Researcher: The site on MalR, a putative regulatory protein, is a mostly helical surface where charged side chains lie among aromatic and aliphatic ones. How does an antibody Fv cover the greasy parts while giving the charges suitable partners?

The target sequence is: MNKNIDCNQKSPNNIYEVQCPTLYALNILGQKWKLPIIWYLAENDITRYNELKRRIKGITTTMLTKSLRELEEYNIIVRTQYNTIPPKVEYSLTERGKALIPVLSGLNAWGEEQIEIDRSK

The starting Fv is: VH: QVQLVQSGAEVKKPGASVKVSCKGSGYNFEIFKHHWVRQAPGQRLEWIGEILQTVGKIKYNQKFKGRVTLTVDISASTAYMELSSLRSEDTAVYYCARESLMVPKFIWGQGTLVTVSS VL: DVVMTQSPLSLPVTPGEPASISCRSSQSLEHEYLGNSLNWYLQKPGQSPQLLIYGADDRGSGVPDRFSGSGSGTDFTLKISRVEAEDVGVYYCMQSFYFPFTFGQGTKVEIK

Backbone model:
């Protein structure tokens, strides 16, 4: 039992009332498919749905659609529709989403160090 | 769109230093890991080191530690590799490369020939 | 340093025929989480290296499906199902698991 990280917040509709910012961040990022989407947009800037589906190995249409909706809901990405014929829809990172990238780079670097430590034993 | 353009060829005498530049465009330079690799004539590729500016992390191949310095100028979107105490066996094409965030894929610069002759 | 050994070092081929290149590492490159950190590059004459395969068996973006990789641990293989004229050059395996990263000697593929 590890209660120190639970934060005891039970009001999802009032996420700003959560007293554990780390759990708030994990709620935003806590599906396995969100990070690949964020990384891909950081690397490739503006992308269409079918490109994401093709590039993220193993993602289903259901999971991609859900993940994009959730990221958009948290204002991590923006969906831009152009009124062309046929209509064109693009996804890109918001400024909020771009601000996450240095944080994720730090987490990635920490992960690499832990893997290196593990294989030196 | 992503492009790495390196500085031009250099001819140096033994004992000198060389600093090769690598200007990146089309991406957020700071968040990507950049690598340096060289290839002497007729020889296999040789990894020199990597730098990730966002977290201040640098790794060197111990073969070059003490003679090589990797730096980044974020405002110029440019990585640098400086190699000192040059010897004739340092004659090689020097490549910079950017590592992709999702997969271990390098995007390479065009290469910079450094010739060390006595 | 991890020693990467390729064979053959020279591989003359006729266009349309298959080709196979072996790469062996002096230490296992397999990790439970990372998979096999073995990559294949092609360096065409006068060009920078280009990625063909990463993670032992995953094709890089834009790489034709005639290229395939396989293997695990210490033994890896690159296959070209039907060699084309544009496939000439030197093929390198590279391990990216242990520092320093190291490359094989290269396999020169040329039209005979």
């Amino acid at each position: 039992m590890n209660k120190n990280i639970d934060c005891n917040q039970k009001s999802p509709n009032n996420i700003y009332e959560v007293q554990c910012p780390t759990l708030y961040a994990l709620n935003i990022l806590g599906q396995k498919w969100k990070l690949p989407i964020i990384w891909y947009l950081a690397e490739n800037d503006i992308t269409r749905y079918n490109e994401l589906k093709r590039r993220i190995k193993g993602i289903t249409t259901t999971m991609l659609t859900k993940s994009l909706r959730e990221l958009e809901e948290y204002n991590i990405i923006v969906r831009t529709q152009y009124n062309t014929i046929p209509p064109k829809v693009e996804y890109s990172l918001t400024e909020r989403g771009k601000a996450l990238i240095p944080v994720l780079s730090g987490l990635n670097a920490w992960g690499e160090e832990q893997i290196e430590i593990d294989r030196s034993k | 769109q992503v492009q790495l353009v390196q500085s031009g060829a250099e001819v140096k005498k033994p004992g000198a230093s060389v600093k090769v530049s690598c200007k990146g465009s089309g991406y957020n330079f700071e968040i990507f890991k950049h690598h340096w690799v060289r290839q002497a004539p007729g020889q296999r590729l040789e990894w020199i080191g990597e730098i990730l500016q966002t977290v201040g992390k640098i790794k060197y191949n111990q073969k070059f530690k003490g003679r090589v310095t990797l730096t980044v100028d974020i405002s110029a979107s440019t990585a640098y590799m400086e190699l000192s105490s040059l010897r004739s066996e340092d004659t090689a094409v020097y490549y910079c490369a950017r590592e992709s965030l999702m997969v271990p894929k390098f995007i390479w610069g065009q290469g910079t020939l450094v010739t060390v002759s006595s | 340093d991890v020693v990467m050994t390729q064979s053959p070092l020279s591989l003359p081929v006729t266009p349309g025929e298959p080709a196979s290149i072996s790469c062996r590492s002096s230490q296992s490159l397999e990790h439970e989480y990372l998979g096999n950190s073995l990559n294949w590059y092609l360096q065409k004459p006068g060009q920078s290296p280009q990625l063909l395969i990463y993670g032992a068996d995953d094709r890089g973006s834009g790489v034709p499906d005639r290229f395939s990789g396989s293997g695990s641990g210490t033994d890896f293989t690159l296959k070209i199902s039907r060699v084309e004229a544009e496939d000439v050059g030197v093929y390198y395996c590279m391990q990216s698991f242990y520092f320093p990263f190291t490359f094989g000697q290269g396999t020169k593929v040329e039209i005979k």

Modeller: Every structure and outcome here is computed, and none comes from measurement. HC and LC mark the binder's heavy and light chains, each numbered sequentially rather than by an antibody scheme. Residues without a chain label are the target's.

Researcher: HC Ser100, in CDR-H3, hydrogen-bonds to Glu43. Does the HC S100G mutant bind more tightly than the starting design?

Modeller: No, predicted binding is essentially unchanged, so serine stays. Glycine hardly reaches Glu43, and HC Arg98 stops packing against that glutamate while keeping its salt bridge. The hydroxyl seems dispensable.

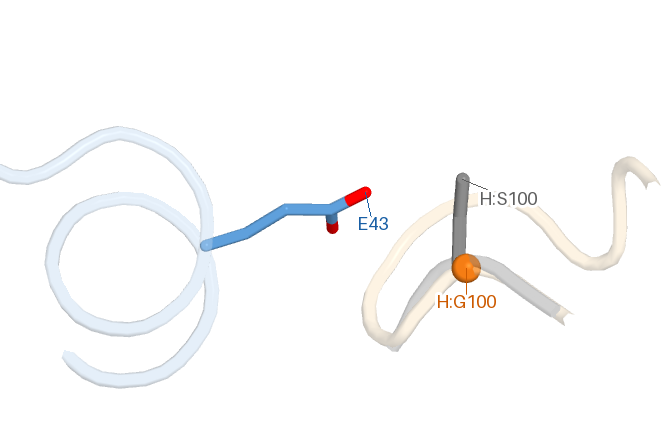
HC S100G beside Glu43, with the old side chain in gray, the new in orange and the target in blue. These views use one predicted model apiece and draw its polar contacts as dashes; some don't hold up in repeat predictions, and the text doesn't count them.

Researcher: HC Met102, in the same loop, rests on Trp39 and Tyr40. What does HC M102F do to the strength of the complex?

Modeller: Nothing notable in the prediction, and methionine stays. Phenylalanine trades Trp39 for Arg55 and Ile56, keeps Tyr40 and adds a backbone hydrogen bond to Glu43. The two arrangements appear equivalent.

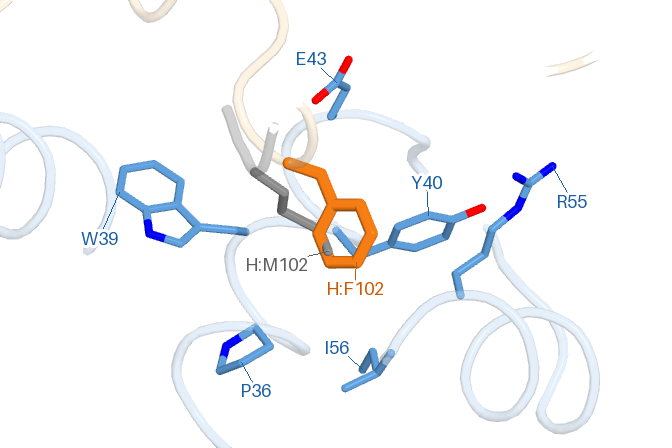
HC M102F with Pro36, Trp39, Tyr40, Glu43, Arg55 and Ile56.

Researcher: Next door, HC Leu101 lies against Trp39 and Glu43, with a backbone hydrogen bond to the latter. How does HC L101D affect the bound state?

Modeller: The modelled bound state is destabilised, so leucine stays. Aspartate keeps the backbone bond but loses the packing, and HC Met102 leaves Tyr40. Replacing a hydrophobic contact with a negative charge beside Glu43 is the likely cost.

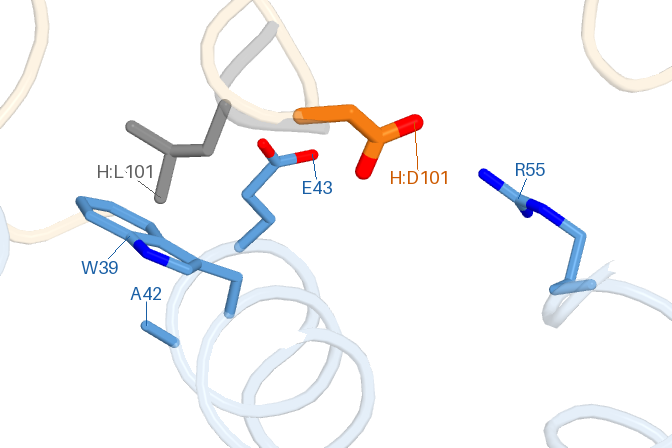
HC L101D with Trp39, Ala42, Glu43 and Arg55.

Researcher: HC Phe32, in CDR-H1, also touches Glu43. Is the binder better or worse after HC F32Y?

Modeller: It is predicted to bind about the same, and phenylalanine remains. Tyrosine meets Glu43 too, suggesting that the ring makes the contact and the hydroxyl adds little.

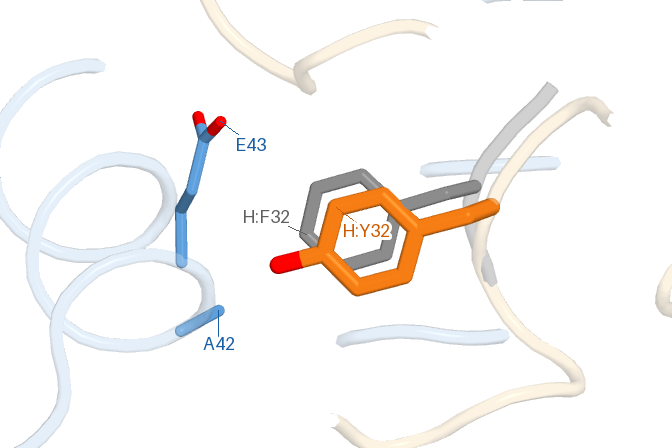
HC F32Y beside Ala42 and Glu43.

Researcher: HC F32E/LC L34I replaces that ring along with a CDR-L1 leucine that contacts Ile115. Does this mutant bind more tightly?

Modeller: No, predicted binding is weaker, and neither mutation is kept. LC Ile34 still reaches Ile115, but HC Glu32 sits near Glu43, which loses its salt bridge to HC Arg98. The hydrogen bond from LC Ser61 to Arg55 also goes. Charge repulsion is plausible, though the two mutations are not separated.

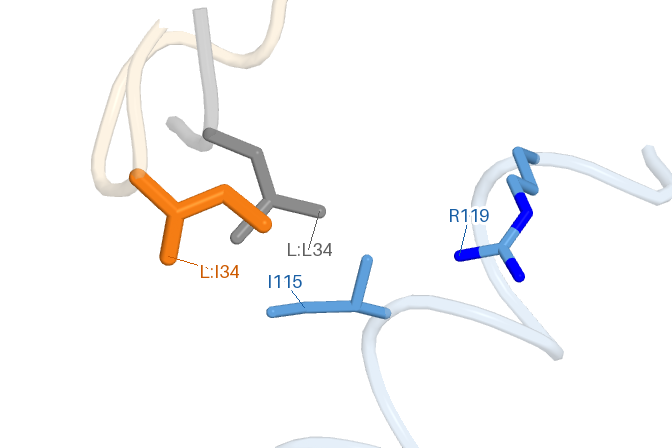
LC L34I with Ile115 and Arg119.

Researcher: HC S100G/M102F alters the serine bonded to Glu43 and the methionine on Trp39 and Tyr40 together. What happens to the strength of the complex?

Modeller: Nothing notable is predicted, so the starting design stands. Glycine only grazes Glu43, while phenylalanine meets Pro36, Trp39 and Arg55 and makes a backbone hydrogen bond to Glu43. Two individually neutral mutations show no sign of cooperating.

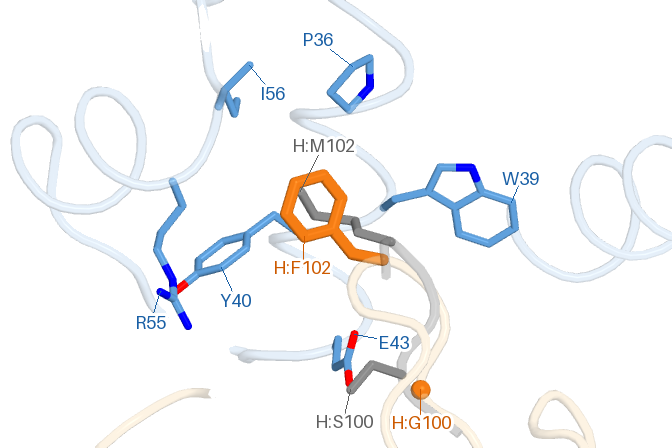
HC S100G/M102F with Pro36, Trp39, Tyr40, Glu43, Arg55 and Ile56.

Researcher: HC Lys57, in CDR-H2, forms a salt bridge with Glu112, and LC Phe99, in CDR-L3, brushes Glu116 and Arg119. What is the impact of HC K57N/LC F99L on the bound state?

Modeller: Its computed stability is about the same, and the pair is dropped. Asparagine loses the bridge and just skims Ala109, while leucine scarcely meets Arg119. That bridge may be worth little, as often happens when water competes for the charges.

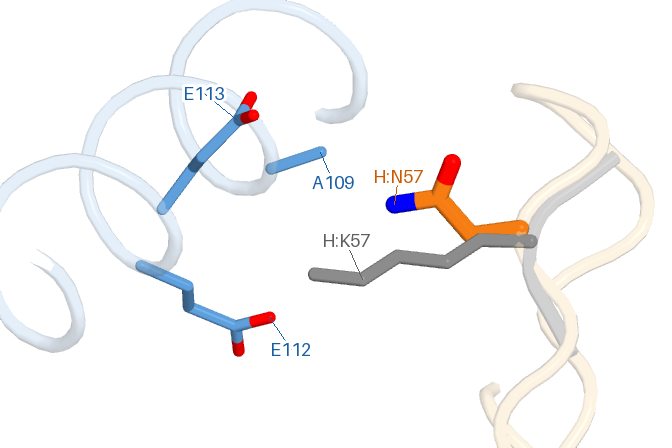
HC K57N with Ala109, Glu112 and Glu113.

Researcher: HC L101I reshapes the leucine lying on Trp39 and Glu43. Does that make a better or worse binder?

Modeller: It is expected to bind about the same, so leucine remains. Isoleucine keeps Trp39 and the backbone bond but no longer packs against Glu43. Set beside the aspartate result, this suggests that hydrophobic character matters more than exact branching.

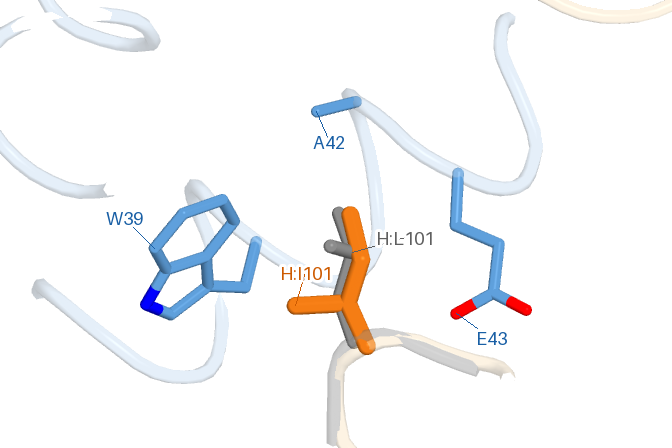
HC L101I with Trp39, Ala42 and Glu43.

Researcher: HC Thr54, in CDR-H2, sits against Pro102 and Ser105. Does HC T54S tighten binding?

Modeller: No, modelled binding is essentially unchanged, and serine is not adopted. It loses Pro102 and has only a glancing contact with Ser105, so threonine's methyl group apparently contributes little.

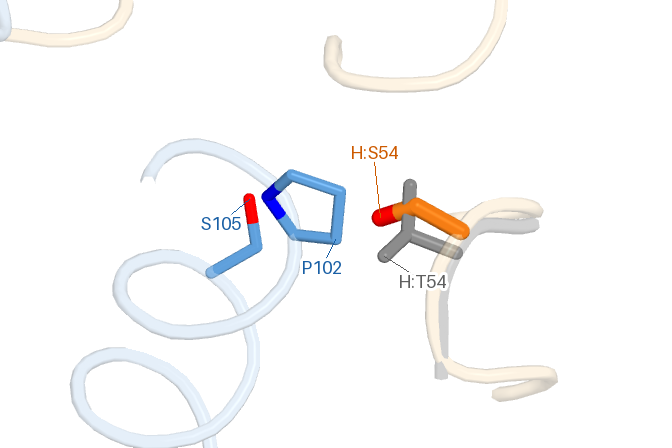
HC T54S beside Pro102 and Ser105.

Researcher: What does HC T54L, at that same threonine, do to the strength of the complex?

Modeller: It strengthens the predicted complex, and this becomes the best design so far. Leucine packs against Pro102 alone, so it gains no new partner. A larger hydrophobic side chain may simply cover the proline ring better than threonine or serine can.

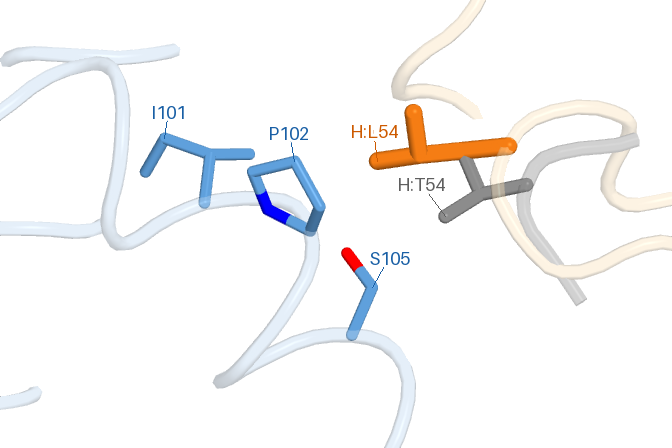
HC T54L with Ile101, Pro102 and Ser105.

Researcher: In that design, HC Lys57 pairs with Glu113. How does HC K57R affect the bound state?

Modeller: Its predicted stability is essentially unaltered, so this mutant is set aside. Arginine bridges both Glu112 and Glu113, and HC Lys59 gains a bridge to Glu113. Extra ion pairs here seem to bring little net benefit.

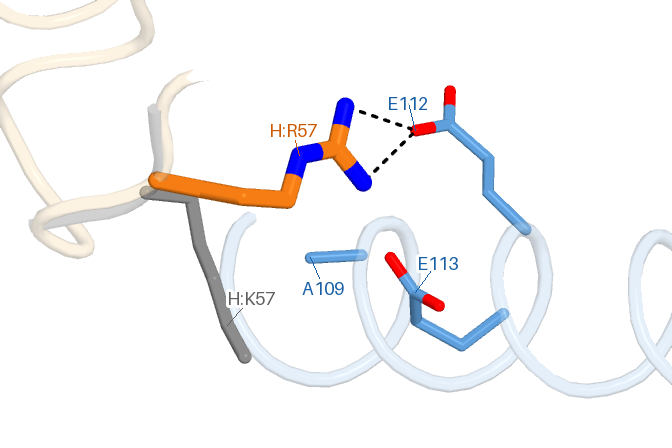
HC K57R with Ala109, Glu112 and Glu113.

Researcher: HC K57R/V103G combines that mutation with one at a CDR-H3 valine that has no lasting target contact. Is this better or worse than the best design so far?

Modeller: It is predicted to bind better, and both mutations carry forward. Arginine pairs with Glu113, glycine makes no stable contact, and LC Asp57 gains a salt bridge to the target's Lys57. Since arginine alone is neutral, glycine probably matters, by itself or with arginine. Its contacts do not explain why, though it may let the loop settle differently.

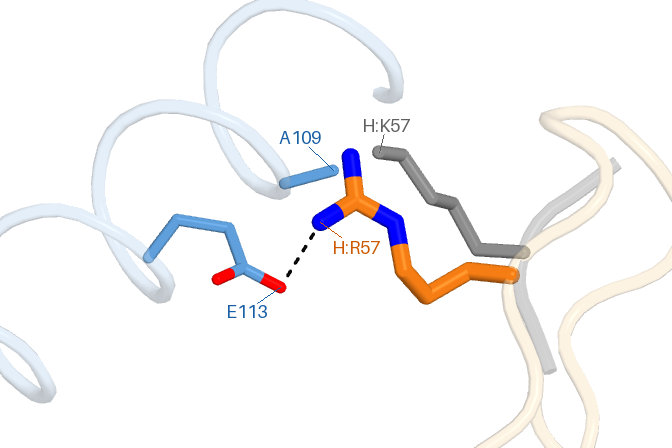
HC K57R with Ala109 and Glu113.

Researcher: HC R57K/S100K reverts the arginine paired with Glu113 and replaces the serine bonded to Glu43. Is binding tighter?

Modeller: No, predicted binding is far weaker, and both are discarded. HC Lys57 still pairs with Glu113. HC Lys100 presses against Glu43 without a hydrogen bond or salt bridge, HC Phe32 loses Glu43, and HC Leu101 loses Ala42. HC Glu99 also comes close to the like-charged Glu112. Crowding by HC Lys100 could explain this, but the reversion may contribute.

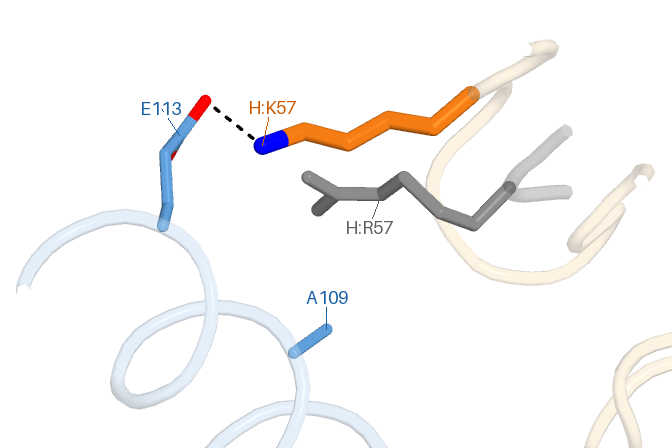
HC R57K with Ala109 and Glu113.

Researcher: HC Ile31, in CDR-H1, contacts Ile101. What does HC I31W do to the strength of the complex?

Modeller: It strengthens the modelled complex and joins the best design so far. Tryptophan keeps Ile101 and also reaches Ala42 and Lys98, while HC Arg57 gains packing against Glu112. The broad ring probably helps by spanning nonpolar surface beyond isoleucine's reach.

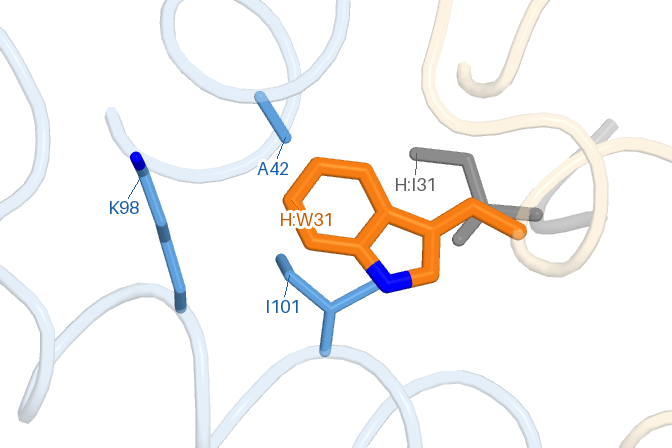
HC I31W with Ala42, Lys98 and Ile101.

Researcher: In CDR-H3, HC Arg98 forms a salt bridge with Glu43, and HC Leu101 now touches Trp39, Ala42 and Glu43. How would you characterise the impact of HC R98L/L101T?

Modeller: The computed bound state is greatly destabilised, so neither is kept. HC Leu98 has no steady partner. Threonine packs against Trp39 and hydrogen-bonds to its backbone, but gives up Ala42 and Glu43. HC Phe32 leaves Glu43 as well. Losing the contacts around that glutamate is the likely cause, although this pair cannot apportion the blame.

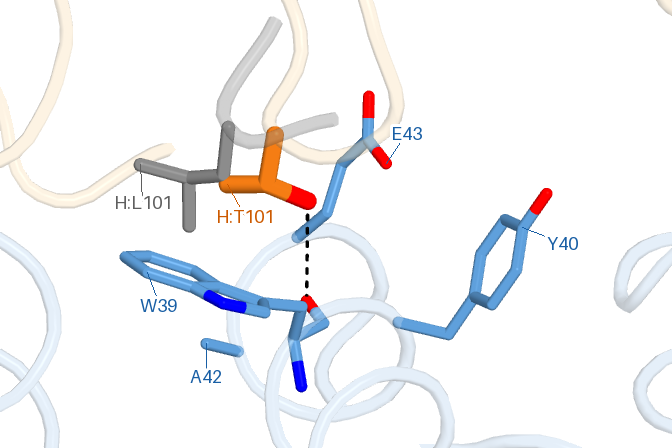
HC L101T with Trp39, Tyr40, Ala42 and Glu43.

Researcher: HC R98G changes only the arginine paired with Glu43. Is the binder better or worse for it?

Modeller: It is predicted to bind far worse, so arginine stays. The salt bridge disappears, and HC Leu101 loses its packing against Ala42 and Glu43 along with its backbone bond. HC Glu50 also ends up near Glu112. The arginine appears both to balance Glu43's charge and to hold the loop in position.

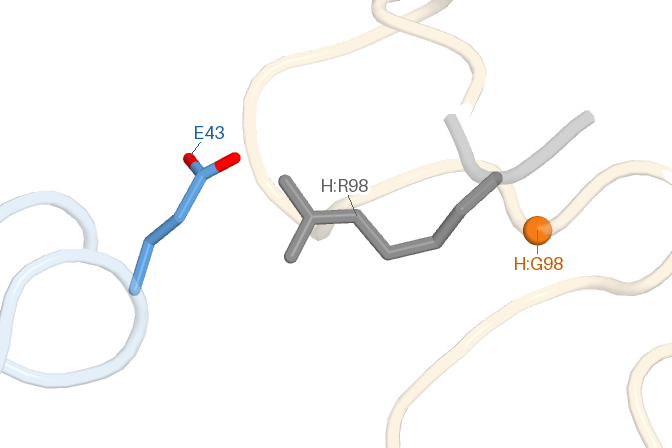
HC R98G beside Glu43.

Researcher: HC F32Y/L54I changes the ring on Glu43 and the leucine on Pro102. Does it bind more tightly than the best design so far?

Modeller: No, predicted binding is essentially unchanged, and neither is adopted. Both new side chains keep those partners. This fits a need for hydrophobic bulk at HC position 54, with some freedom of shape.

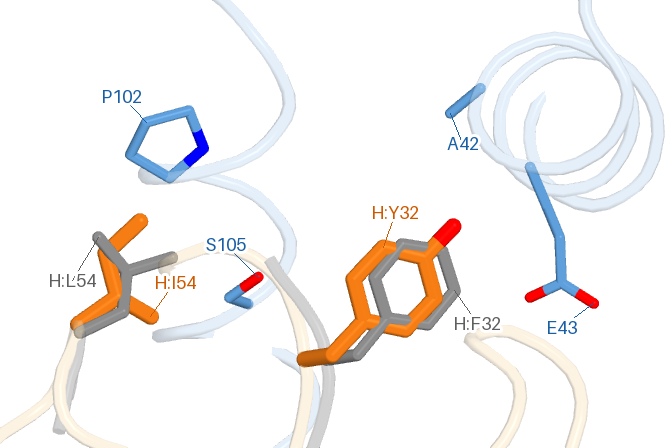
HC F32Y/L54I with Ala42, Glu43, Pro102 and Ser105.

Researcher: Which design is best overall?

Modeller: The one carrying HC I31W/T54L/K57R/V103G, with the light chain unchanged. It is predicted to bind far better than the start, and its interface is modelled with confidence.

Its sequence is: VH: QVQLVQSGAEVKKPGASVKVSCKGSGYNFEWFKHHWVRQAPGQRLEWIGEILQLVGRIKYNQKFKGRVTLTVDISASTAYMELSSLRSEDTAVYYCARESLMGPKFIWGQGTLVTVSS VL: DVVMTQSPLSLPVTPGEPASISCRSSQSLEHEYLGNSLNWYLQKPGQSPQLLIYGADDRGSGVPDRFSGSGSGTDFTLKISRVEAEDVGVYYCMQSFYFPFTFGQGTKVEIK

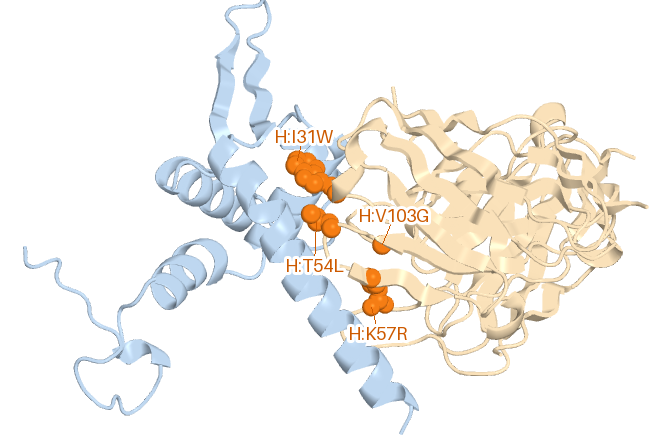
The whole final complex, with the target in pale blue, the binder in pale orange and side chains that differ from the start as orange spheres.

Researcher: What does this target want from a binder?

Modeller: The predictions favor an arginine at HC position 98 paired with Glu43, and an aliphatic side chain at HC 101 against Trp39. They reward a broad aromatic at HC 31 across Ala42, Lys98 and Ile101, and a sizeable aliphatic residue at HC 54 on Pro102. They also favor glycine at HC 103 in combination with arginine at HC 57. Phenylalanine and tyrosine both suit HC 32, as methionine and phenylalanine do HC 102.

HC Lys33, HC Arg57 and HC Lys59 meet the acidic stretch of Glu112, Glu113 and Glu116, though more salt bridges there bring no predicted gain by themselves. The light chain covers Ile115, Arg119 and the target's Lys57, but its preferences are little explored.

The predictions argue against acidic side chains near Glu43 and, less certainly, a long side chain at HC 100. Most clearly, they argue against removing HC Arg98.